Redesigning a minibinder for a ferredoxin-type domain

The target is a 2Fe-2S ferredoxin-type domain-containing protein.

Target sequence: MKINFILNKEAVSIDVDPMKRLLDVLREDFGLMGSKEGCGEGECGLCTVIYDNKPVTSCILNAIHADNKEILTAEGVAEEPLGKLLIECFDETNAVQCGICFPGFLVSSYHYLLTDGEPVLEKIKTALSGNICRCTGYKKIFESVLLACQRKKSGEA

Starting binder, 94 residues: SLREEFARLYKEVFDRLFELLPRIPFREAVRVMRLLQRVYRALSERDIERARRIRRELERIAEENPELREALRLAIRDVDAAIRIIREEEAARQ

Modelled complex:
Amino acid sequence: MKINFILNKEAVSIDVDPMKRLLDVLREDFGLMGSKEGCGEGECGLCTVIYDNKPVTSCILNAIHADNKEILTAEGVAEEPLGKLLIECFDETNAVQCGICFPGFLVSSYHYLLTDGEPVLEKIKTALSGNICRCTGYKKIFESVLLACQRKKSGEA
Amino acid sequence: SLREEFARLYKEVFDRLFELLPRIPFREAVRVMRLLQRVYRALSERDIERARRIRRELERIAEENPELREALRLAIRDVDAAIRIIREEEAARQ
Repeated sequence: MKINFILNKEAVSIDVDPMKRLLDVLREDFGLMGSKEGCGEGECGLCTVIYDNKPVTSCILNAIHADNKEILTAEGVAEEPLGKLLIECFDETNAVQCGICFPGFLVSSYHYLLTDGEPVLEKIKTALSGNICRCTGYKKIFESVLLACQRKKSGEA
Repeated sequence: SLREEFARLYKEVFDRLFELLPRIPFREAVRVMRLLQRVYRALSERDIERARRIRRELERIAEENPELREALRLAIRDVDAAIRIIREEEAARQ
């Protein structure tokens, strides 16, 4: 089936099994390795993408769901000013240790900065509640996102 | 093809549900999306028994969640129609 969508701000077209998982399409057909395999059931957040302006785990989506939609992956987020700000903040707090969970947190945090952005810890915790980290610990991640919110508000983004 | 037809039905139901999912708890939203993926995959693989098991679970969720009920009943109708088509194709080969 021919699937047409916008991927990281570029129009793309592929002929693919419409029931192939979107995670597998991103990794295997587009070489976008930032979305990670984790639980495969939508509960860990390692494969989170922006799907039509909402954070969604790509392992519980299929190729058919991309048709006529817009998708932004961790790679695309990393090219955005707010994505670059987040990466700087994560680096400064040493929040990223193994890199497995980082792309998912980057995507979810980016969405929070775009849609709310208030430097309020409880809101940040809620926005990241779909992401699991076993190597860094949530405290540094929340501190990084809080710092990014503060810098965005002061005009550093 | 029948696989492509089932995928288009899946997209239609998913698009309707996706706009409603923010209104329910996150874990329940994930569970619903995962069950939809599993049932349409079972139909694509012609696994009638798995499709029926998941259908029963979707029906229970529809009864428990009024906001999702109409959209989930469309998925249930898709499952019932697809099972009928699969069984008709199997009977025609005998």

All structures and binding effects described here are computed rather than measured.

Would a mutant with F26Y and R46G hurt the starting binder's grip on the target?

Result: No, it is predicted to improve it. Tyr26, in the binder's second helix, rests against the target's Gly130 as phenylalanine did, and loop position 46 has no lasting contact before or after. Binder Lys11 gains a hydrogen bond to the backbone of target Asp67, but the contacts don't reveal which substitution helps. Both carry forward in the running best.

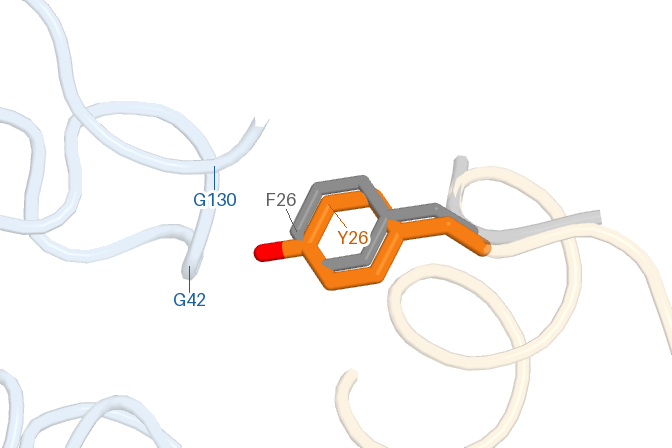
F26Y near the target's Gly42 and Gly130, with the old side chain gray, the new one orange and target residues blue. Only one of the repeated predictions is pictured each time, with dashes for its possible hydrogen bonds; the discussion ignores those that don't recur across predictions.

Do Y10M and V30G confer improved recognition of the target?

Result: No, predicted recognition worsens sharply. In the binder's first helix, Met10 keeps tyrosine's contacts with target Met19 and His65 but loses the hydrogen bond to Asn62. In the second, Gly30 gives up valine's contact with target Gly42. Glycine also tends to destabilize helices, so either substitution could be responsible.

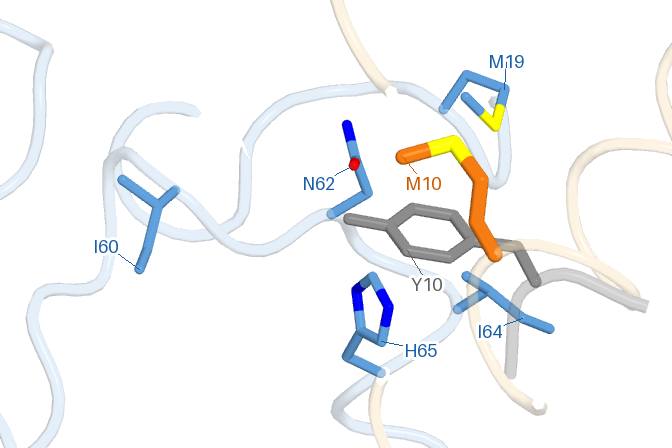
Y10M with the target's Met19, Asn62 and His65.

Is the mutant with E4Q, R8E and F14Y an improvement or a regression over the running best?

Result: A predicted regression. Binder positions 4 and 8 still touch the target's Met1, and Tyr14 meets target Tyr51, Leu61 and His65 just as phenylalanine did. The Lys11 bond to target Asp67 disappears. A hydroxyl may be unwelcome in the largely hydrophobic patch around position 14, though the charge changes could also matter.

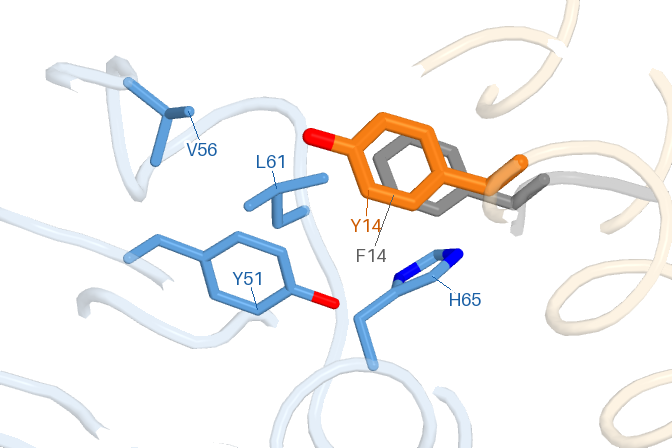
F14Y among the target's Tyr51, Val56, Leu61 and His65.

What consequence do D15E, E19Q and M33I have for binding?

Result: Modelled binding becomes much weaker. Glu15 preserves the salt bridge to the target's Lys69, but neutral Gln19 loses the one to Lys54. Ile33 still touches target Ile60, although its branched shape may fit less well than flexible methionine. Nearby, binder Gln37 loses its hydrogen bond to the backbone of target Cys59.

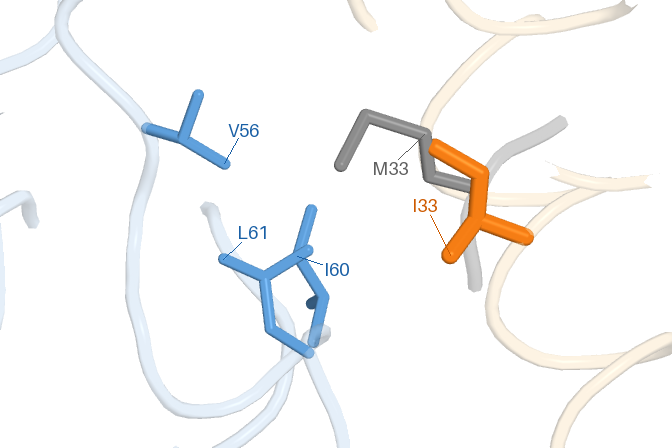
M33I beside the target's Val56, Ile60 and Leu61.

Would E4Y with Y10M hurt the binder's grip?

Result: No, predicted binding holds steady, and the running best stays. Tyr4 adds a hydrogen bond to the backbone of target Met1 and reaches Pro18. Met10 touches target Met19, Asn62 and His65 without tyrosine's hydrogen bond. Either Tyr4 compensates, or Y10M costs little and V30G was the greater problem earlier.

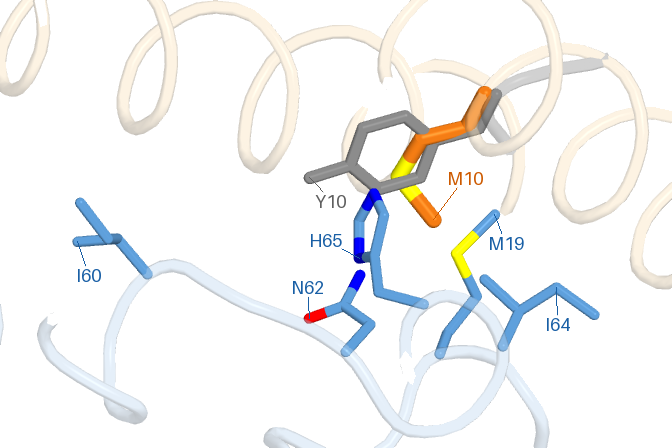
Y10M facing the target's Met19, Asn62 and His65.

Do K11Q, F14N and D15Y improve recognition of the target?

Result: No, predicted recognition is far worse, and the binder cannot be placed reliably on the target. The original residues contacted target Ile64 and Asp67, covered the patch around Leu61 and paired with Lys69. Removing both charges and an aromatic ring from this stretch of the first helix probably takes away too much at once.

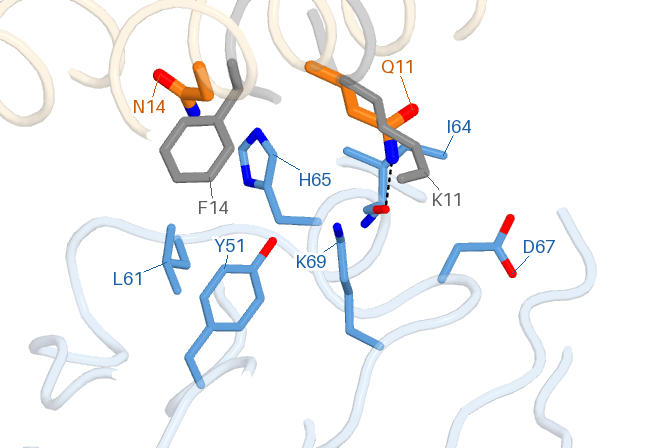
K11Q and F14N with the target's Tyr51, Leu61, Ile64 and Asp67.

In terms of binding, is A7V with Y26Q an improvement or a regression?

Result: Neither; it is predicted to perform on par and is not kept. Val7 adds target Met19 to alanine's contacts with Pro18 and Ile64, while Gln26 only grazes target Ser129 and Gly130. Binder positions 4 and 8 lose touch with target Met1, perhaps because the bulkier valine nudges the helix.

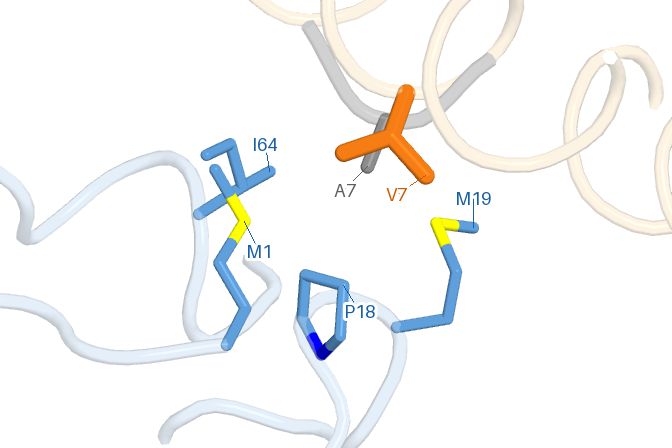
A7V beside the target's Pro18, Met19 and Ile64.

What do R8Y and Q37K do to binding?

Result: Binding is expected to become much weaker. Tyr8 extends from target Met1 to Ile64. The binder's Gln37 had touched target Ile60 and hydrogen-bonded to Asn62 and the Cys59 backbone, whereas Lys37 merely lies against Asn62. Glutamine's amide both donates and accepts hydrogen bonds, and a charged amine is probably a poor substitute here.

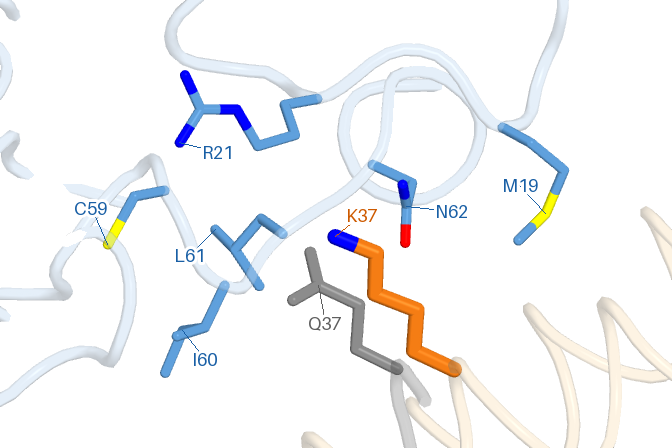
Q37K with the target's Cys59, Ile60 and Asn62.

Would F18M with V30A weaken the binder's hold?

Result: No, modelled binding stays about level, so neither is adopted. Met18 retains target Tyr51 but loses phenylalanine's contacts with Lys54 and Val56, and Ala30 only brushes the target. Meanwhile, binder Tyr26 leaves target Gly130 to lie against Val56 and hydrogen-bond with Thr57, which may offset the smaller side chains.

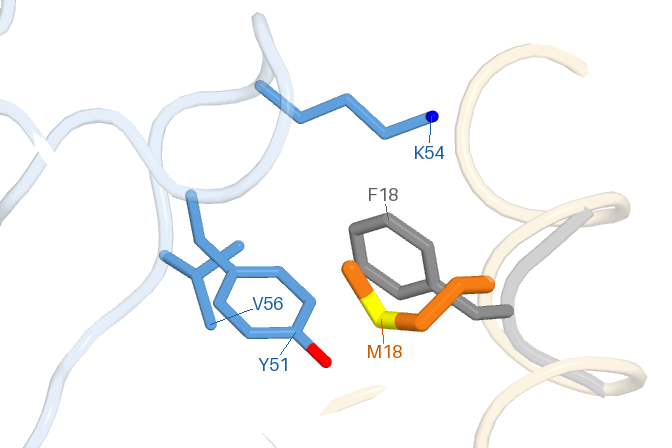
F18M near the target's Tyr51, Lys54 and Val56.

Do F14W and D15R confer improved recognition?

Result: No, computed recognition falls steeply. Trp14 keeps target Leu61 and His65 but loses Tyr51, suggesting that the larger ring fits poorly. Arg15 abolishes the salt bridge with target Lys69 and puts a positive charge where a negative one was complementary.

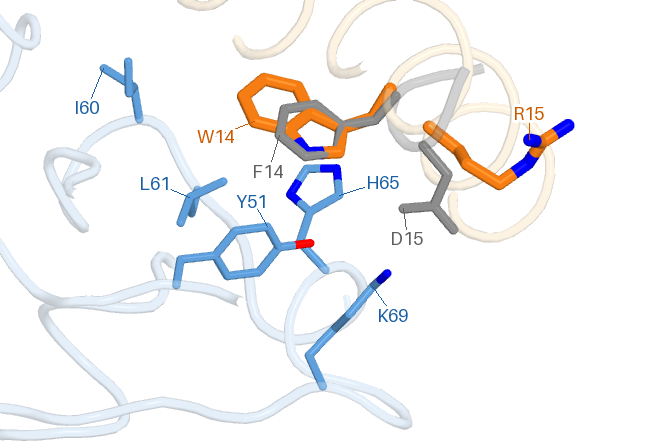
F14W and D15R with the target's Tyr51, Leu61, His65 and Lys69.

Is K11W with S44V an improvement or a regression over the running best?

Result: A large predicted regression, with no trustworthy arrangement of the complex. Binder Ser44 had only skimmed the target's Met19, whereas Lys11 lay against Ile64 and bonded to the Asp67 backbone. A bulky, rigid tryptophan replacing that slender lysine is the likelier cause.

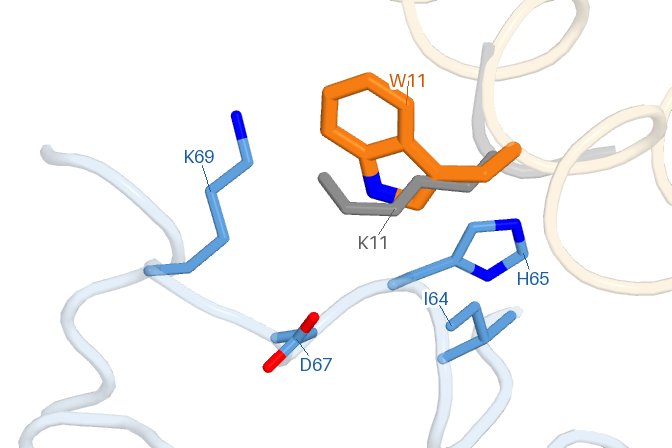
K11W with the target's Ile64, His65, Asp67 and Lys69.

What consequence do R8Y and E19G have for binding?

Result: Predicted binding becomes weaker. Tyr8 again reaches both Met1 and Ile64 on the target, while Gly19 forfeits the salt bridge to target Lys54. That loss, together with glycine's extra flexibility at the end of the first helix, may outweigh anything the tyrosine adds.

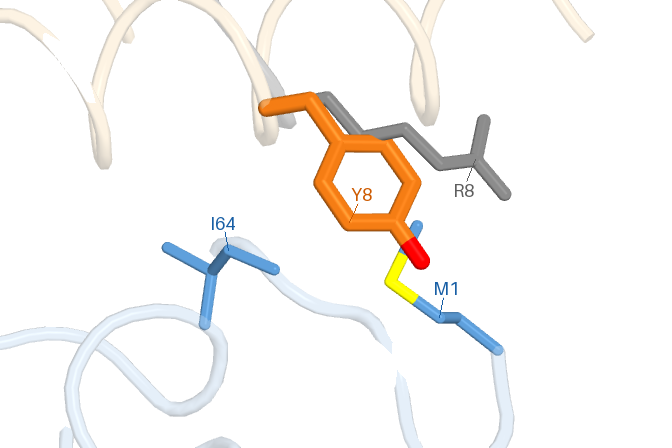
R8Y beside the target's Met1 and Ile64.

Would K11M with F18Y hurt the binder's grip?

Result: Yes, it is predicted to weaken binding greatly. Met11 touches target Ile64 and His65, but has no amine to bond with Asp67. The neighboring salt bridge from binder Asp15 to target Lys69 also disappears. Tyr18 keeps target Tyr51 and Lys54 but loses Val56, so both positions give something up.

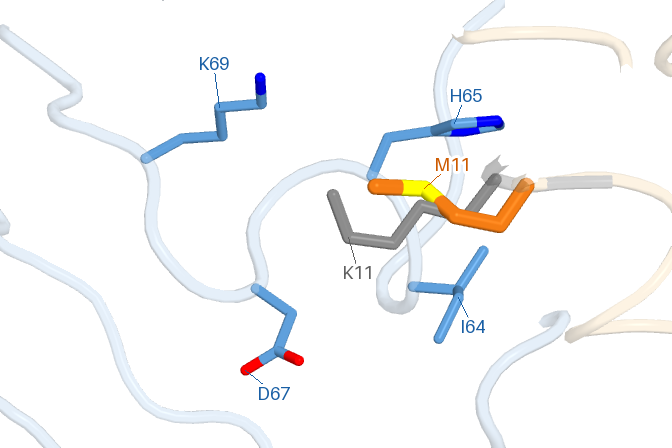
K11M near the target's Ile64, His65, Asp67 and Lys69.

Do K11I and R41H improve recognition of the target?

Result: No, modelled recognition is much poorer. Binder position 41 hardly reaches target Met19 with either side chain. Ile11 keeps only target Ile64, and binder Asp15 again loses its bridge to Lys69. Hydrophobic contact alone seems insufficient at position 11, even though lysine brings a like charge close to the target's Lys69.

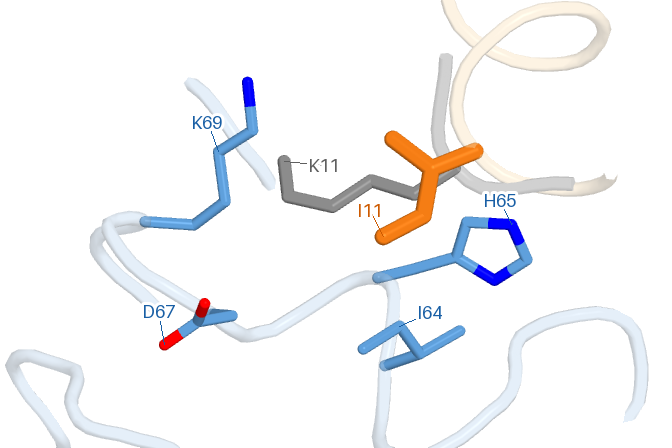
K11I near the target's Ile64, His65, Asp67 and Lys69.

Is the mutant with R3H, E4K and R8K an improvement or a regression?

Result: Neither; predicted binding is comparable, and the running best stands. His3 trades arginine's salt bridge with target Asp17 for a hydrogen bond, keeps Met19 and adds Pro18. Both new lysines still touch target Met1. This end of the binder appears tolerant, even of a charge reversal at position 4.

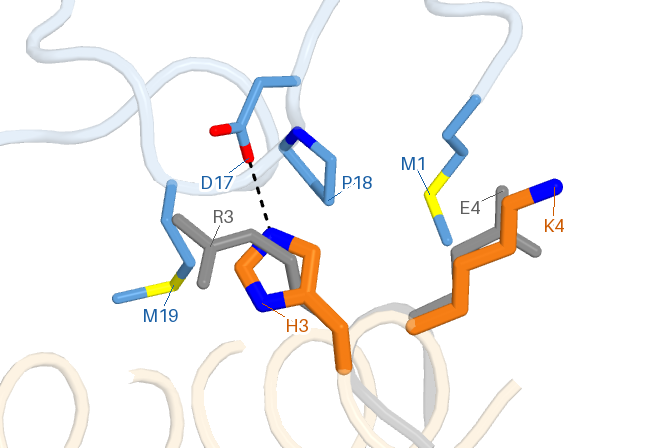
R3H and E4K with the target's Met1, Asp17, Pro18 and Met19.

What happens to binding with Y10M and Q37R?

Result: It is predicted to become much weaker. Met10 again lacks tyrosine's hydrogen bond to target Asn62. Arg37 retains target Ile60 and Asn62, but loses the Cys59 backbone bond and presses against the similarly charged Arg21. Since Y10M was tolerated alongside E4Y, suspicion falls on a positive charge at position 37, as with Q37K.

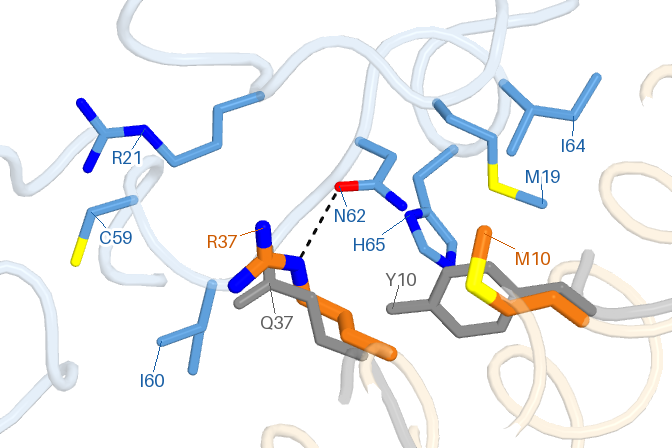
Q37R and Y10M with the target's Met19, Arg21, Cys59, Ile60 and Asn62.

Would E4H, R8W and F18N hurt the binder's grip?

Result: Yes, computed binding drops substantially. His4 and Trp8 keep target Met1 and add Pro18 and Ile64, respectively. Asn18, however, loses phenylalanine's packing against target Tyr51, Lys54 and Val56, leaving only a hydrogen bond from its backbone to Lys54. A small polar residue probably leaves this surface poorly covered.

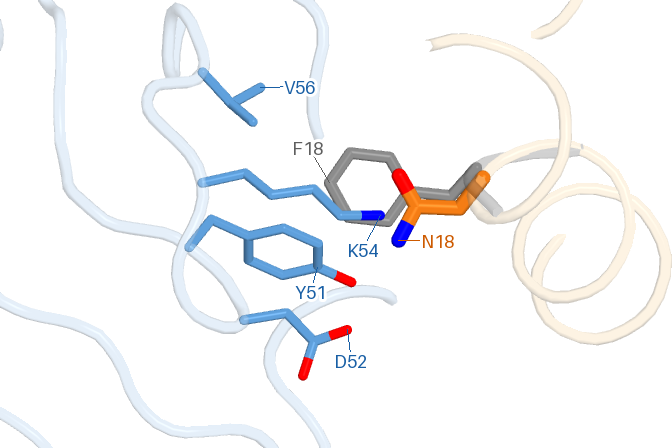
F18N with the target's Tyr51, Asp52, Lys54 and Val56.

Do R8Y, Y10K and R73E confer improved recognition of the target?

Result: Yes, predicted recognition improves, and all three join the running best. Tyr8 spans target Met1 and Ile64. Lys10 preserves the Met19 contact and Asn62 hydrogen bond, and its backbone bonds to target His65. Glu73, in the fourth helix, stays clear of the target like the arginine before it. Elsewhere, binder Tyr26 moves onto target Val56, and the backbone of binder Leu21 bonds to target Lys54. No substitution can take sole credit, particularly as R8Y also appeared in weaker mutants.

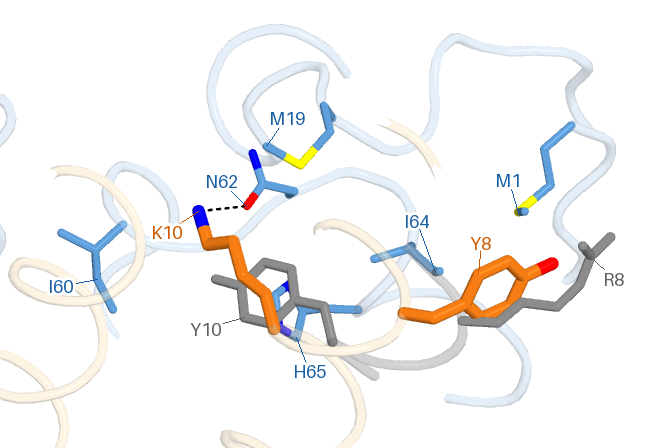
Y10K and R8Y with the target's Met1, Met19, Asn62, Ile64 and His65.

This mutant is the best overall. It carries R8Y, Y10K, F26Y, R46G and R73E, has a confidently modelled interface and is predicted to bind far better than the start.

Final sequence: SLREEFAYLKKEVFDRLFELLPRIPYREAVRVMRLLQRVYRALSEGDIERARRIRRELERIAEENPELREALELAIRDVDAAIRIIREEEAARQ

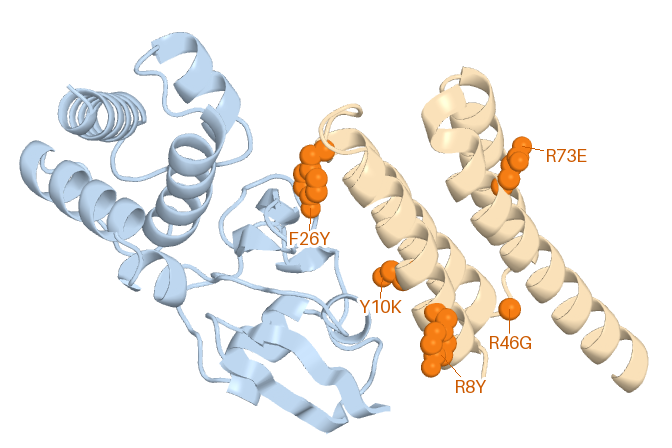
The final complex, with the target pale blue, the binder pale orange and side chains that differ from the start as orange spheres.

So what does this target want? Every substitution was tested in company, so the lessons are inferences, but the predictions favor an interface centered on the binder's first helix. Phe14 covers target Tyr51, Leu61 and His65, Lys11 lies against Ile64, and Asp15 pairs with Lys69. Every mutant altering any of these was predicted to be worse. Position 18 favors a sizable nonpolar side chain against target Tyr51 and Val56, with phenylalanine retained and methionine tolerated. Position 10 suits a long side chain that touches target Met19 and, ideally, hydrogen-bonds to Asn62. Positions 3, 4 and 8 are more forgiving, with Tyr8 usefully placed to reach target Ile64.

In the second helix, the favored design sets Tyr26 against target Val56 and Thr57, Val30 against Gly42 and Met33 against Ile60, while Arg34 pairs with the acidic Glu41 and Glu43. The predictions also favor keeping binder Glu19 and Gln37, although neither holds a steady contact in the final model. They argue against a positive charge at position 15 or 37, a hydrophobic replacement for Lys11, a larger or more polar residue at 14, a small polar one at 18, and glycine at helical positions 19 and 30.